# Designing a minibinder against a PadR family regulator

The surface covered by the binder was a mostly helical face of a PadR family transcriptional regulator from Ignisphaera aggregans. It combined aromatic and aliphatic side chains with an exposed loop and a scattering of basic residues. The binder was a helical miniprotein of 76 residues.

Target sequence: MRPIDRGLAKAFVLRILVEGPMHGYGIMKRVREITGFVPSPGHIYLLLRKLEREGLVEVSLSYIGGRRVKIYRLSDRGREFLEDNKDLLKQFDVYVERFRKAREIELHKLFKTIHSIFESLDRIPSDKMEAIKEAVNDFIKRVNRIVGE

Starting binder sequence: MNYFLFFYFYYLLDKLISAGDDDEKQKYYFKKMRDVVKQFKKEDGKSDGYKELKLFYKFYYLLYNDDEDFPDFLDD

Modelled complex:
Amino acid sequence: MRPIDRGLAKAFVLRILVEGPMHGYGIMKRVREITGFVPSPGHIYLLLRKLEREGLVEVSLSYIGGRRVKIYRLSDRGREFLEDNKDLLKQFDVYVERFRKAREIELHKLFKTIHSIFESLDRIPSDKMEAIKEAVNDFIKRVNRIVGE
Amino acid sequence: MNYFLFFYFYYLLDKLISAGDDDEKQKYYFKKMRDVVKQFKKEDGKSDGYKELKLFYKFYYLLYNDDEDFPDFLDD
């Protein structure tokens, strides 16, 4: 049995800590800002505990507003782990930026429409099939003109 | 490559992000995304498209529900 490969998620969180030491809430805020995803606090703290156990982050206690708060910072081994995963992070960054751009021009709505057509093909009458074909061809021509020029 | 599954995954990822902190919606979309990646593995498991979808799914899933010894059910 092989445990799930956590290398990218670990490297991503460690890279946030290159910005400086921060508490868990700060890390979660940066995750949300970069990925758009709202992580569960409990699950992020599980990942942070794993990073500490592996020596990839160091944890200190600080006293802020009358409460003790864990401050996470990148260790020397954590910096080595980041360097070892630099290409994986770069590849992920390319995918994320492409996804972000796709959302900006609303391609996600196009993907939904395509999926809906595909799921209903057996129920679309022939006159509507021809109309959809014409719309698809027009879209292809218009977009190819924009992109190809 | 199965472009229909590939693009549908990205639709689901957008819905996951749009769910905000709604755990029931997050759970629903993770389940849908998992099913797409499993089907994509069956049809195109050696493709760069599968590698990309698997990478995205694992990344987001570990931010949602990371168990210390969670098995990688997408590996052979």

Structures and outcomes alike were computed, with each effect judged by comparing predicted interfaces, and nothing was measured. Every step changed the best design so far, called the current lead, and was compared with it.

## Step 1: Phe30 to Leu and Leu55 to Asp

Changing Phe30 to Leu and Leu55 to Asp gave a far poorer predicted binder. In the starting design, Phe30 in helix 2 had rested on the target's Phe37, and Leu55 in helix 3 on the target's Leu8, Phe92 and Tyr95. The variant could not be placed reliably, so its contacts were unknown. Burying a carboxylate among hydrophobic residues is costly, which made Asp55 a plausible cause, though Leu30 may have contributed. The starting design remained the current lead.

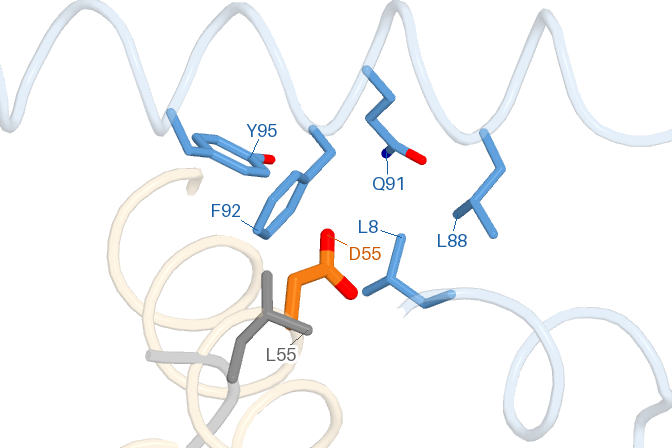
Leu55 to Asp near target Leu8, Phe92 and Tyr95, with the old side chain in gray, the new one in orange and target residues in blue. In every panel, a dashed line is a polar contact in that particular model; the discussion ignores those that don't recur across predictions.

## Step 2: Asp66 to Ile and Phe70 to Asp

With Asp66 changed to Ile and Phe70 to Asp, the design ranked about the same. Loop position 66 traded a salt bridge with the target's Arg6 for hydrophobic contact with the target's Leu46 and Leu47. Position 70, in helix 4, lost its packing and backbone hydrogen bond with the target's Ile4. The new contacts may have offset the losses, or this region may have mattered little. Neither change was kept.

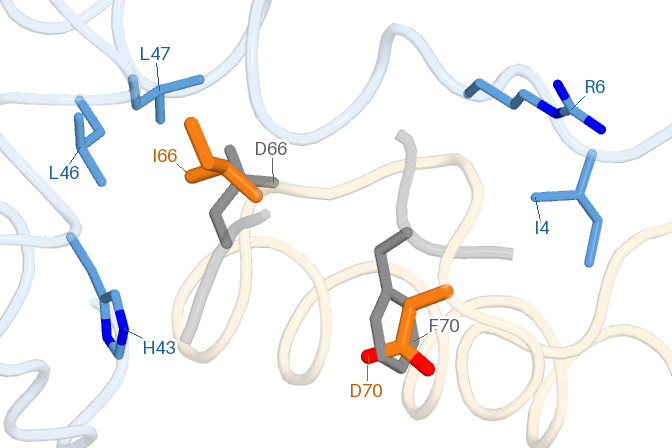
Asp66 to Ile and Phe70 to Asp, with target Ile4, Arg6, Leu46 and Leu47.

## Step 3: Phe56 to Leu and Leu62 to Lys

Phe56 to Leu and Leu62 to Lys, both in helix 3, were together predicted to be harmless. Leu56 still met the target's Phe92 and Tyr95 but no longer reached Val96. Lys62 retained the target's Ala9, let go of Ile4 and Arg6, and came near the like charge of Lys50. A smaller hydrophobic side chain apparently sufficed at 56, but the current lead stayed as it was.

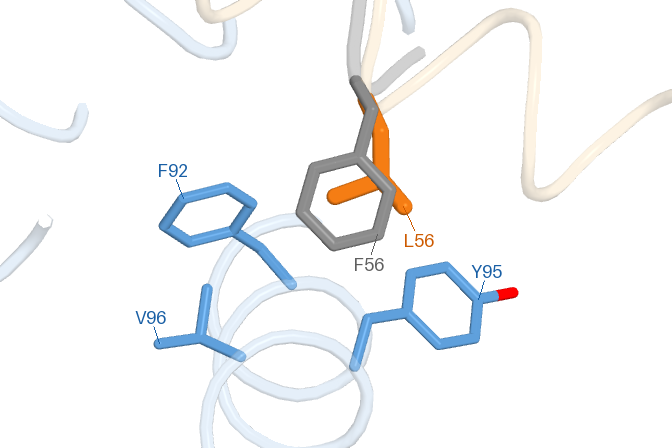
Phe56 to Leu beside target Phe92, Tyr95 and Val96.

## Step 4: Lys58 to Ile and Tyr60 to Phe

The modelled interface improved when Lys58 became Ile and Tyr60 became Phe. In helix 3, position 58 shifted from the target's Ile4 to Asp5. Phe60 gave up a hydrogen bond to the backbone of the target's Thr35, while its ring still lay against Thr35 and Phe37. The binder's Phe70 and Asp75 also gained contacts with the target's Arg6. The hydroxyl thus seemed dispensable, although neither change could be credited alone. Both entered the current lead.

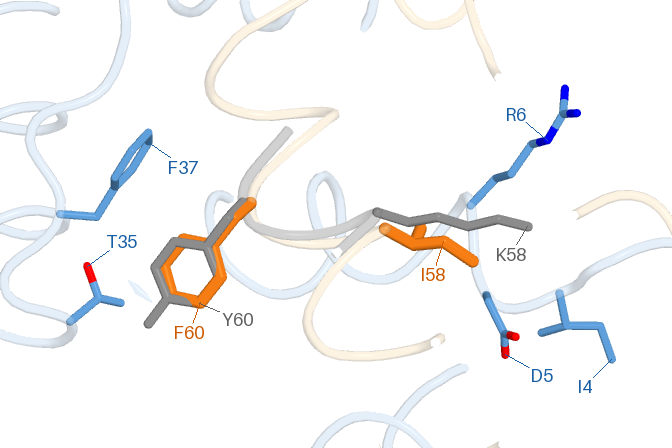
Lys58 to Ile and Tyr60 to Phe, with target Ile4, Asp5, Thr35 and Phe37.

## Step 5: Tyr10 to Gly and Leu16 to Phe

Predicted affinity decreased sharply with Tyr10 to Gly and Leu16 to Phe in helix 1. Tyr10 had covered the target's Phe99, which Gly10 only grazed, and the binder's Ile17 lost Phe99 too. Phe16 met the target's Phe37 as Leu16 had. Glycine removes a packing surface and tends to weaken a helix, so it was the likelier cause, even though the binder's Phe6 now reached Phe99. Both changes were dropped.

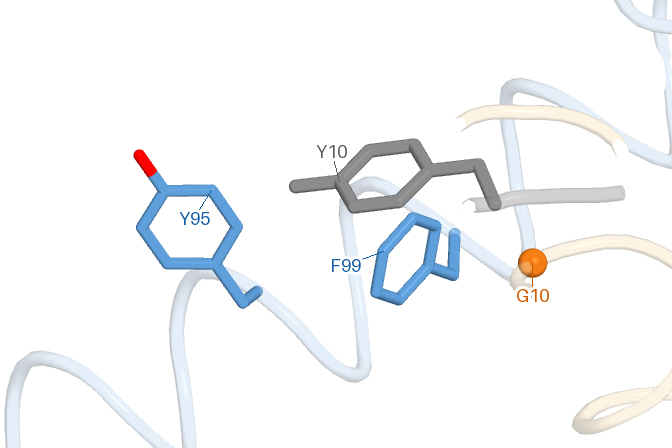
Tyr10 to Gly beside target Tyr95 and Phe99.

## Step 6: Leu55 to Glu, Phe70 to Tyr and Asp76 to Tyr

The variant with Leu55 to Glu, Phe70 to Tyr and Asp76 to Tyr ranked worse. In the current lead, Leu55 lay against the target's Leu88 and Tyr95, whereas Glu55 held only Tyr95. Tyr70 loosened the contact with the target's Arg6, and terminal position 76 lost a faint one with Met1. As in step 1, an acid at 55 accompanied a decline, suggesting that this site preferred a nonpolar side chain. Nothing was carried forward.

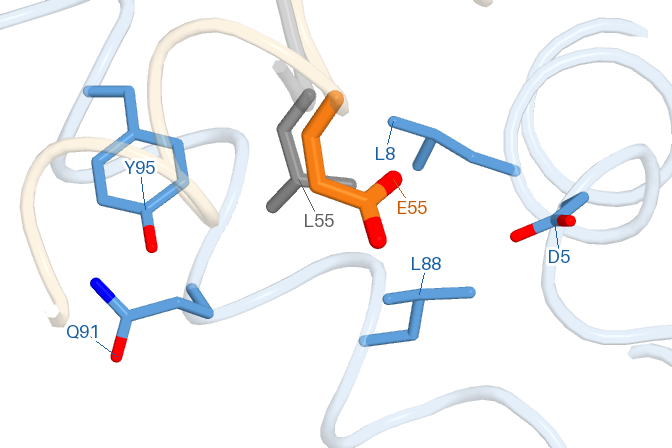
Leu55 to Glu among target Leu8, Leu88 and Tyr95.

## Step 7: Phe7 to Gly, Ile58 to Thr and Phe70 to Glu

Phe7 to Gly, Ile58 to Thr and Phe70 to Glu left the ranking essentially unchanged. In helix 1, Gly7 kept only a trace of the ring's contact with the target's Phe111. Thr58 stayed against the target's Asp5, while Glu70 fell away from Arg6. The ring at 7 therefore seemed expendable, as did the one at 70, in agreement with step 2. The current lead was retained.

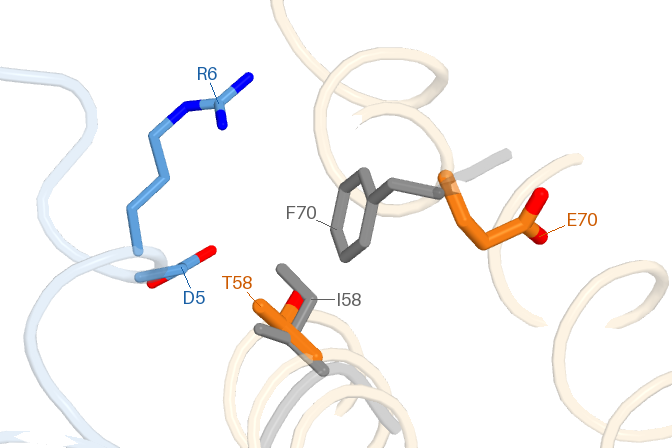
Ile58 to Thr and Phe70 to Glu near target Asp5 and Arg6.

## Step 8: Gln26 to Phe, Phe59 to Tyr and Asp66 to Thr

Together, Gln26 to Phe, Phe59 to Tyr and Asp66 to Thr were predicted to be very harmful. Gln26 in helix 2 had hydrogen-bonded to the backbone of the target's Val38, and the backbone of Asp66 to the target's His43. Phe59 in helix 3 had filled a pocket lined by the target's Leu8, Ala9, Phe12, Thr35 and Phe92. No dependable binding arrangement emerged for the variant, and it was discarded. A hydroxyl in that pocket or the loss of the Gln26 amide could each have been responsible.

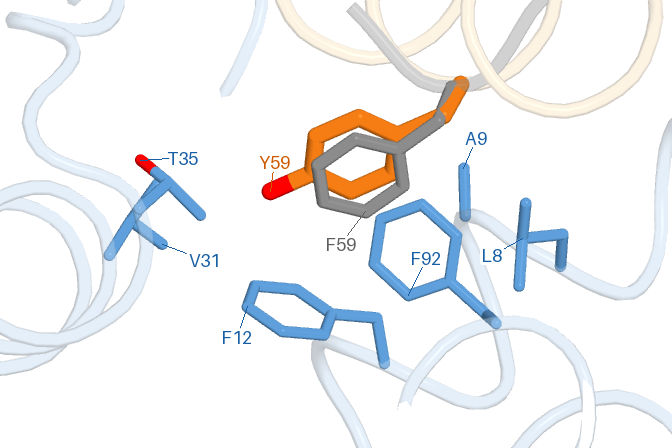
Phe59 to Tyr among target Leu8, Ala9, Phe12, Thr35 and Phe92.

## Step 9: Phe7 to Gly and Tyr64 to Gln

Pairing Phe7 to Gly with Tyr64 to Gln produced a better predicted binder. Gly7 again nearly vacated the target's Phe111. At the end of helix 3, Gln64 preserved a backbone hydrogen bond to the target's His43 and added contact with Phe37. The binder's Tyr10 also reached the target's Ala102. Since Gly7 had appeared in a neutral step, the slimmer, flexible Gln64 may have supplied the gain, but it was never tested alone. Both changes joined the current lead.

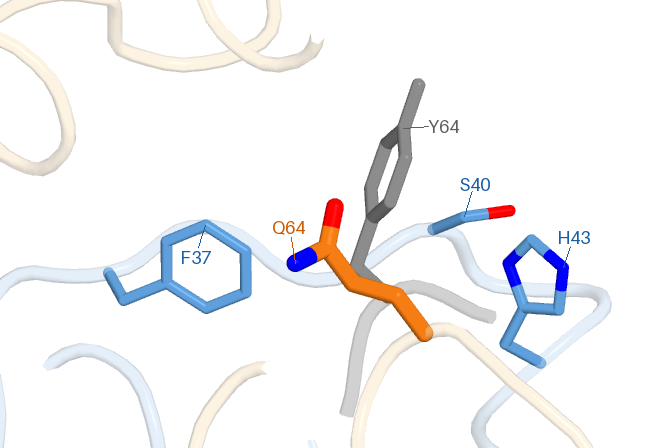
Tyr64 to Gln beside target Phe37, Ser40 and His43.

## Step 10: Tyr50 to Phe and Leu62 to Gln

Tyr50 to Phe and Leu62 to Gln made no clear difference to predicted affinity. Position 50 in helix 3 had no lasting contact with the target in either form. Leu62 had leaned on the target's Arg6 and Ala9, and Gln62 kept Ala9 while hydrogen-bonding to the backbone of Asp5, Arg6, Leu8 and Ala9. Meanwhile, the binder's Asp66 and Asp67 lost salt bridges. The new bonds may only have replaced bonds to water, and the pair was not adopted.

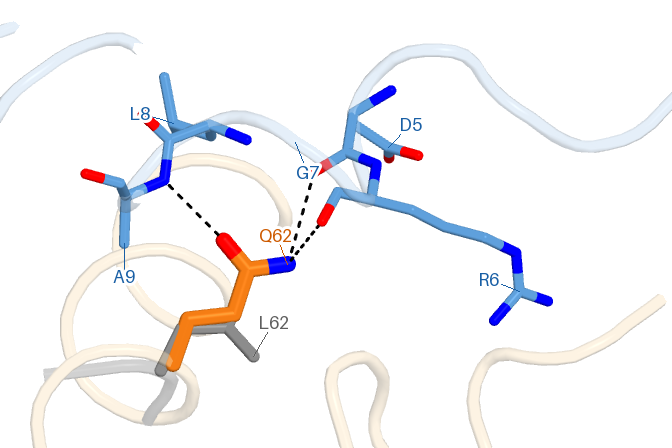
Leu62 to Gln alongside target Asp5, Arg6, Leu8 and Ala9.

## Step 11: Asp23 to Glu, Leu62 to Gln and Pro71 to Leu

The design carrying Asp23 to Glu, Leu62 to Gln and Pro71 to Leu ranked level with the current lead. Glu23 in helix 2 just brushed the target's Ser40, and Gln62 bonded to the backbone of Arg6 and Ala9. In helix 4, where Pro71 had made no persistent contact, Leu71 lay against the target's Arg6 and formed a backbone hydrogen bond with it. Possibly offsetting these gains, the binder's Asp75 approached the target's Asp5, and Asp66 and Asp67 lost salt bridges. The changes were set aside.

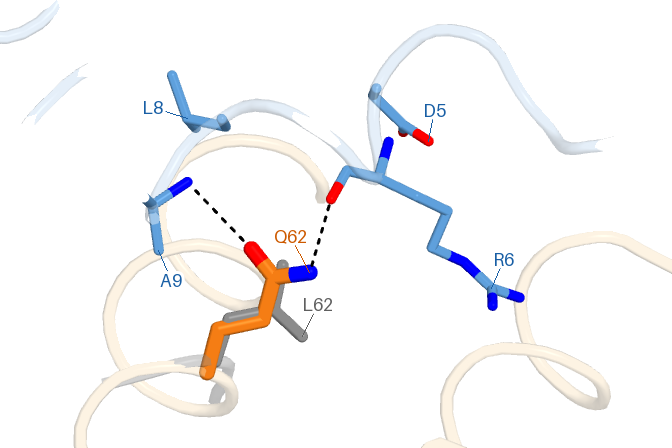
Leu62 to Gln with target Asp5, Arg6, Leu8 and Ala9.

## Step 12: Tyr11 to Glu and Asp21 to Glu

The modelled interface held steady after Tyr11 to Glu and Asp21 to Glu. Glu11 in helix 1 lay along the target's Lys112, as the tyrosine had, and added a hydrogen bond to His115. Loop position 21 stayed at the fringe of the target's Val38. These polar neighbours probably explained why an acid was tolerated at 11. The current lead did not change.

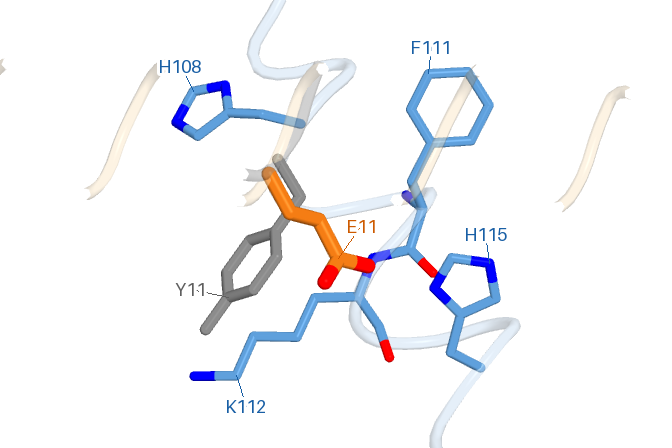
Tyr11 to Glu near target Lys112 and His115.

## Step 13: Glu52 to Lys, Leu55 to Arg and Phe59 to Leu

With Glu52 to Lys, Leu55 to Arg and Phe59 to Leu in helix 3, the modelled interface deteriorated greatly. Lys52 still touched the target's Tyr95 but forfeited the salt bridge to Arg98. Arg55 paired with the target's Asp5, yet came close to Arg2 and abandoned Leu8, Phe92 and Tyr95. The smaller Leu59 no longer reached the target's Ala9 or Thr35. Each change removed something from the central interface, so the cost could not be apportioned, and none was kept.

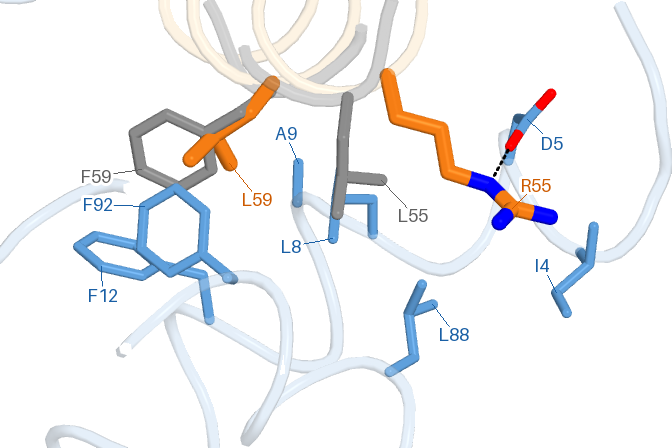
Leu55 to Arg and Phe59 to Leu, with target Asp5, Leu8, Ala9, Phe12, Leu88 and Phe92.

## Step 14: Phe59 to Tyr and Leu63 to Pro

Phe59 to Tyr combined with Leu63 to Pro gave a poorer predicted binder. Tyr59 stayed in its pocket but exchanged the target's Thr35 for Phe37 and Pro39. Position 63 moved from the target's Phe37 to Ala9, His43 and Leu47, and the binder's Leu16 and Gln26 also lost their packing against Phe37. Proline may have distorted the end of helix 3, or the hydroxyl may have fitted poorly, as suspected in step 8. The variant was dropped.

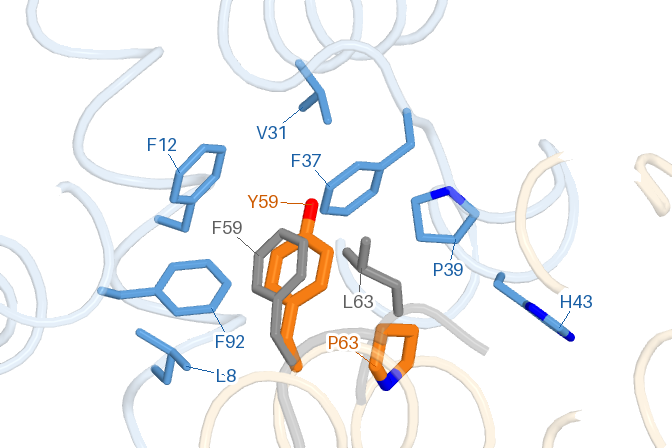
Phe59 to Tyr and Leu63 to Pro, with target Leu8, Phe12, Phe37, Pro39, His43 and Phe92.

## Step 15: Asp21 to Ala, Arg34 to Lys and Pro71 to Leu

Predicted affinity increased with Asp21 to Ala, Arg34 to Lys and Pro71 to Leu. Position 21 still only skimmed the target's Val38, and position 34 in helix 2 stayed off the interface. Leu71 engaged the target's Arg6 through packing and a backbone hydrogen bond. Elsewhere, the binder's Phe30, Phe56 and Phe60 picked up the target's Phe37, Phe99 and Thr35, respectively. Leu71 had made the same contacts in step 11 without a net benefit, so the gain may have come from tighter seating overall. All three changes passed into the current lead.

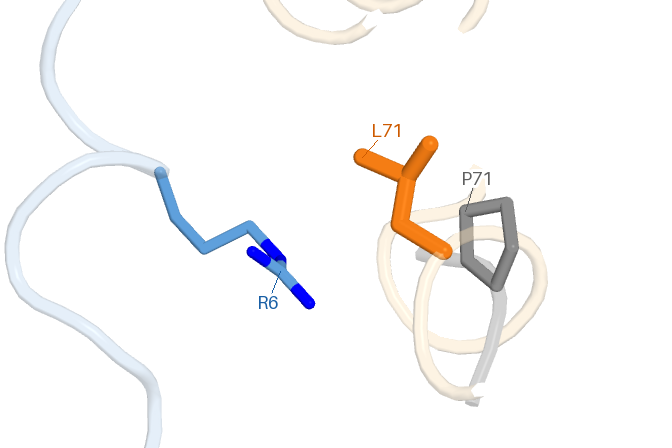
Pro71 to Leu beside target Arg6.

## Step 16: Lys46 to Tyr, Tyr50 to Phe and Leu62 to Gln

Lys46 to Tyr, Tyr50 to Phe and Leu62 to Gln were predicted to be neutral as a set. Loop position 46 and helix position 50 remained clear of the target. Gln62 replaced packing against the target's Arg6 with hydrogen bonds to the backbone of Arg6 and Ala9, while the binder's Glu68 gained Arg6 and lost its packing against Arg2. Once more, extra polar contacts here brought no evident benefit, and the changes were not kept.

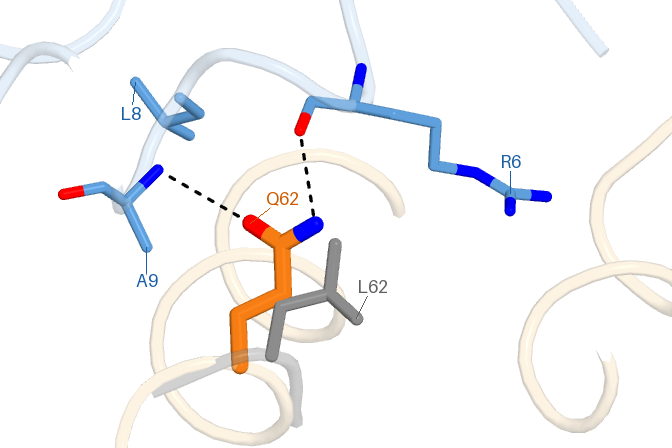
Leu62 to Gln near target Arg6, Leu8 and Ala9.

## The final design

The best design was the one from step 15. It carried Phe7 to Gly, Asp21 to Ala, Arg34 to Lys, Lys58 to Ile, Tyr60 to Phe, Tyr64 to Gln and Pro71 to Leu. It ranked far better than the start, and its interface was predicted with confidence.

Final binder sequence: MNYFLFGYFYYLLDKLISAGADDEKQKYYFKKMKDVVKQFKKEDGKSDGYKELKLFYIFFYLLQNDDEDFLDFLDD

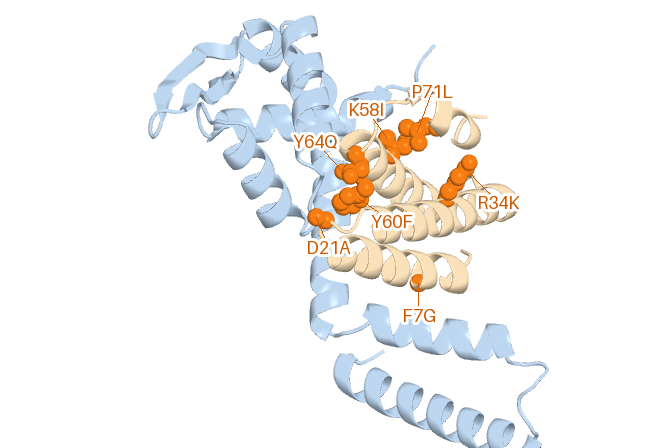
The final complex, with the target in pale blue, the binder in pale orange and side chains that differ from the start as orange spheres.

## What the predictions favored for this target

The predictions favored a hydrophobic centre on binder helix 3: Phe59 in the pocket around the target's Leu8, Phe12 and Phe92, Leu55 against Leu8, Leu88 and Tyr95, and Phe or Leu at 56. In helix 1, they favored keeping the ring of Tyr10 over the target's Phe99. The binder's Leu16, Phe30, Phe60, Leu63 and Gln64 surrounded the target's Phe37, with Gln26 bonding to the adjacent backbone.

Around the rim, binder acids met target bases in the final model: Asp14 with Arg103, Glu52 with Arg98, and Glu68, Asp69 and Asp75 with Arg2 or Arg6. Binder positions 7, 11, 62 and 70 tolerated quite different side chains, and added hydrogen bonds at 11 or 62 brought no clear predicted gain.

The predictions argued most consistently against a charge at binder position 55 and against Tyr or Leu at 59. Gly10, Phe26, Lys52 and Pro63 also appeared only in poorer predicted binders. Each was tested alongside other changes, so these cautions remained inferences.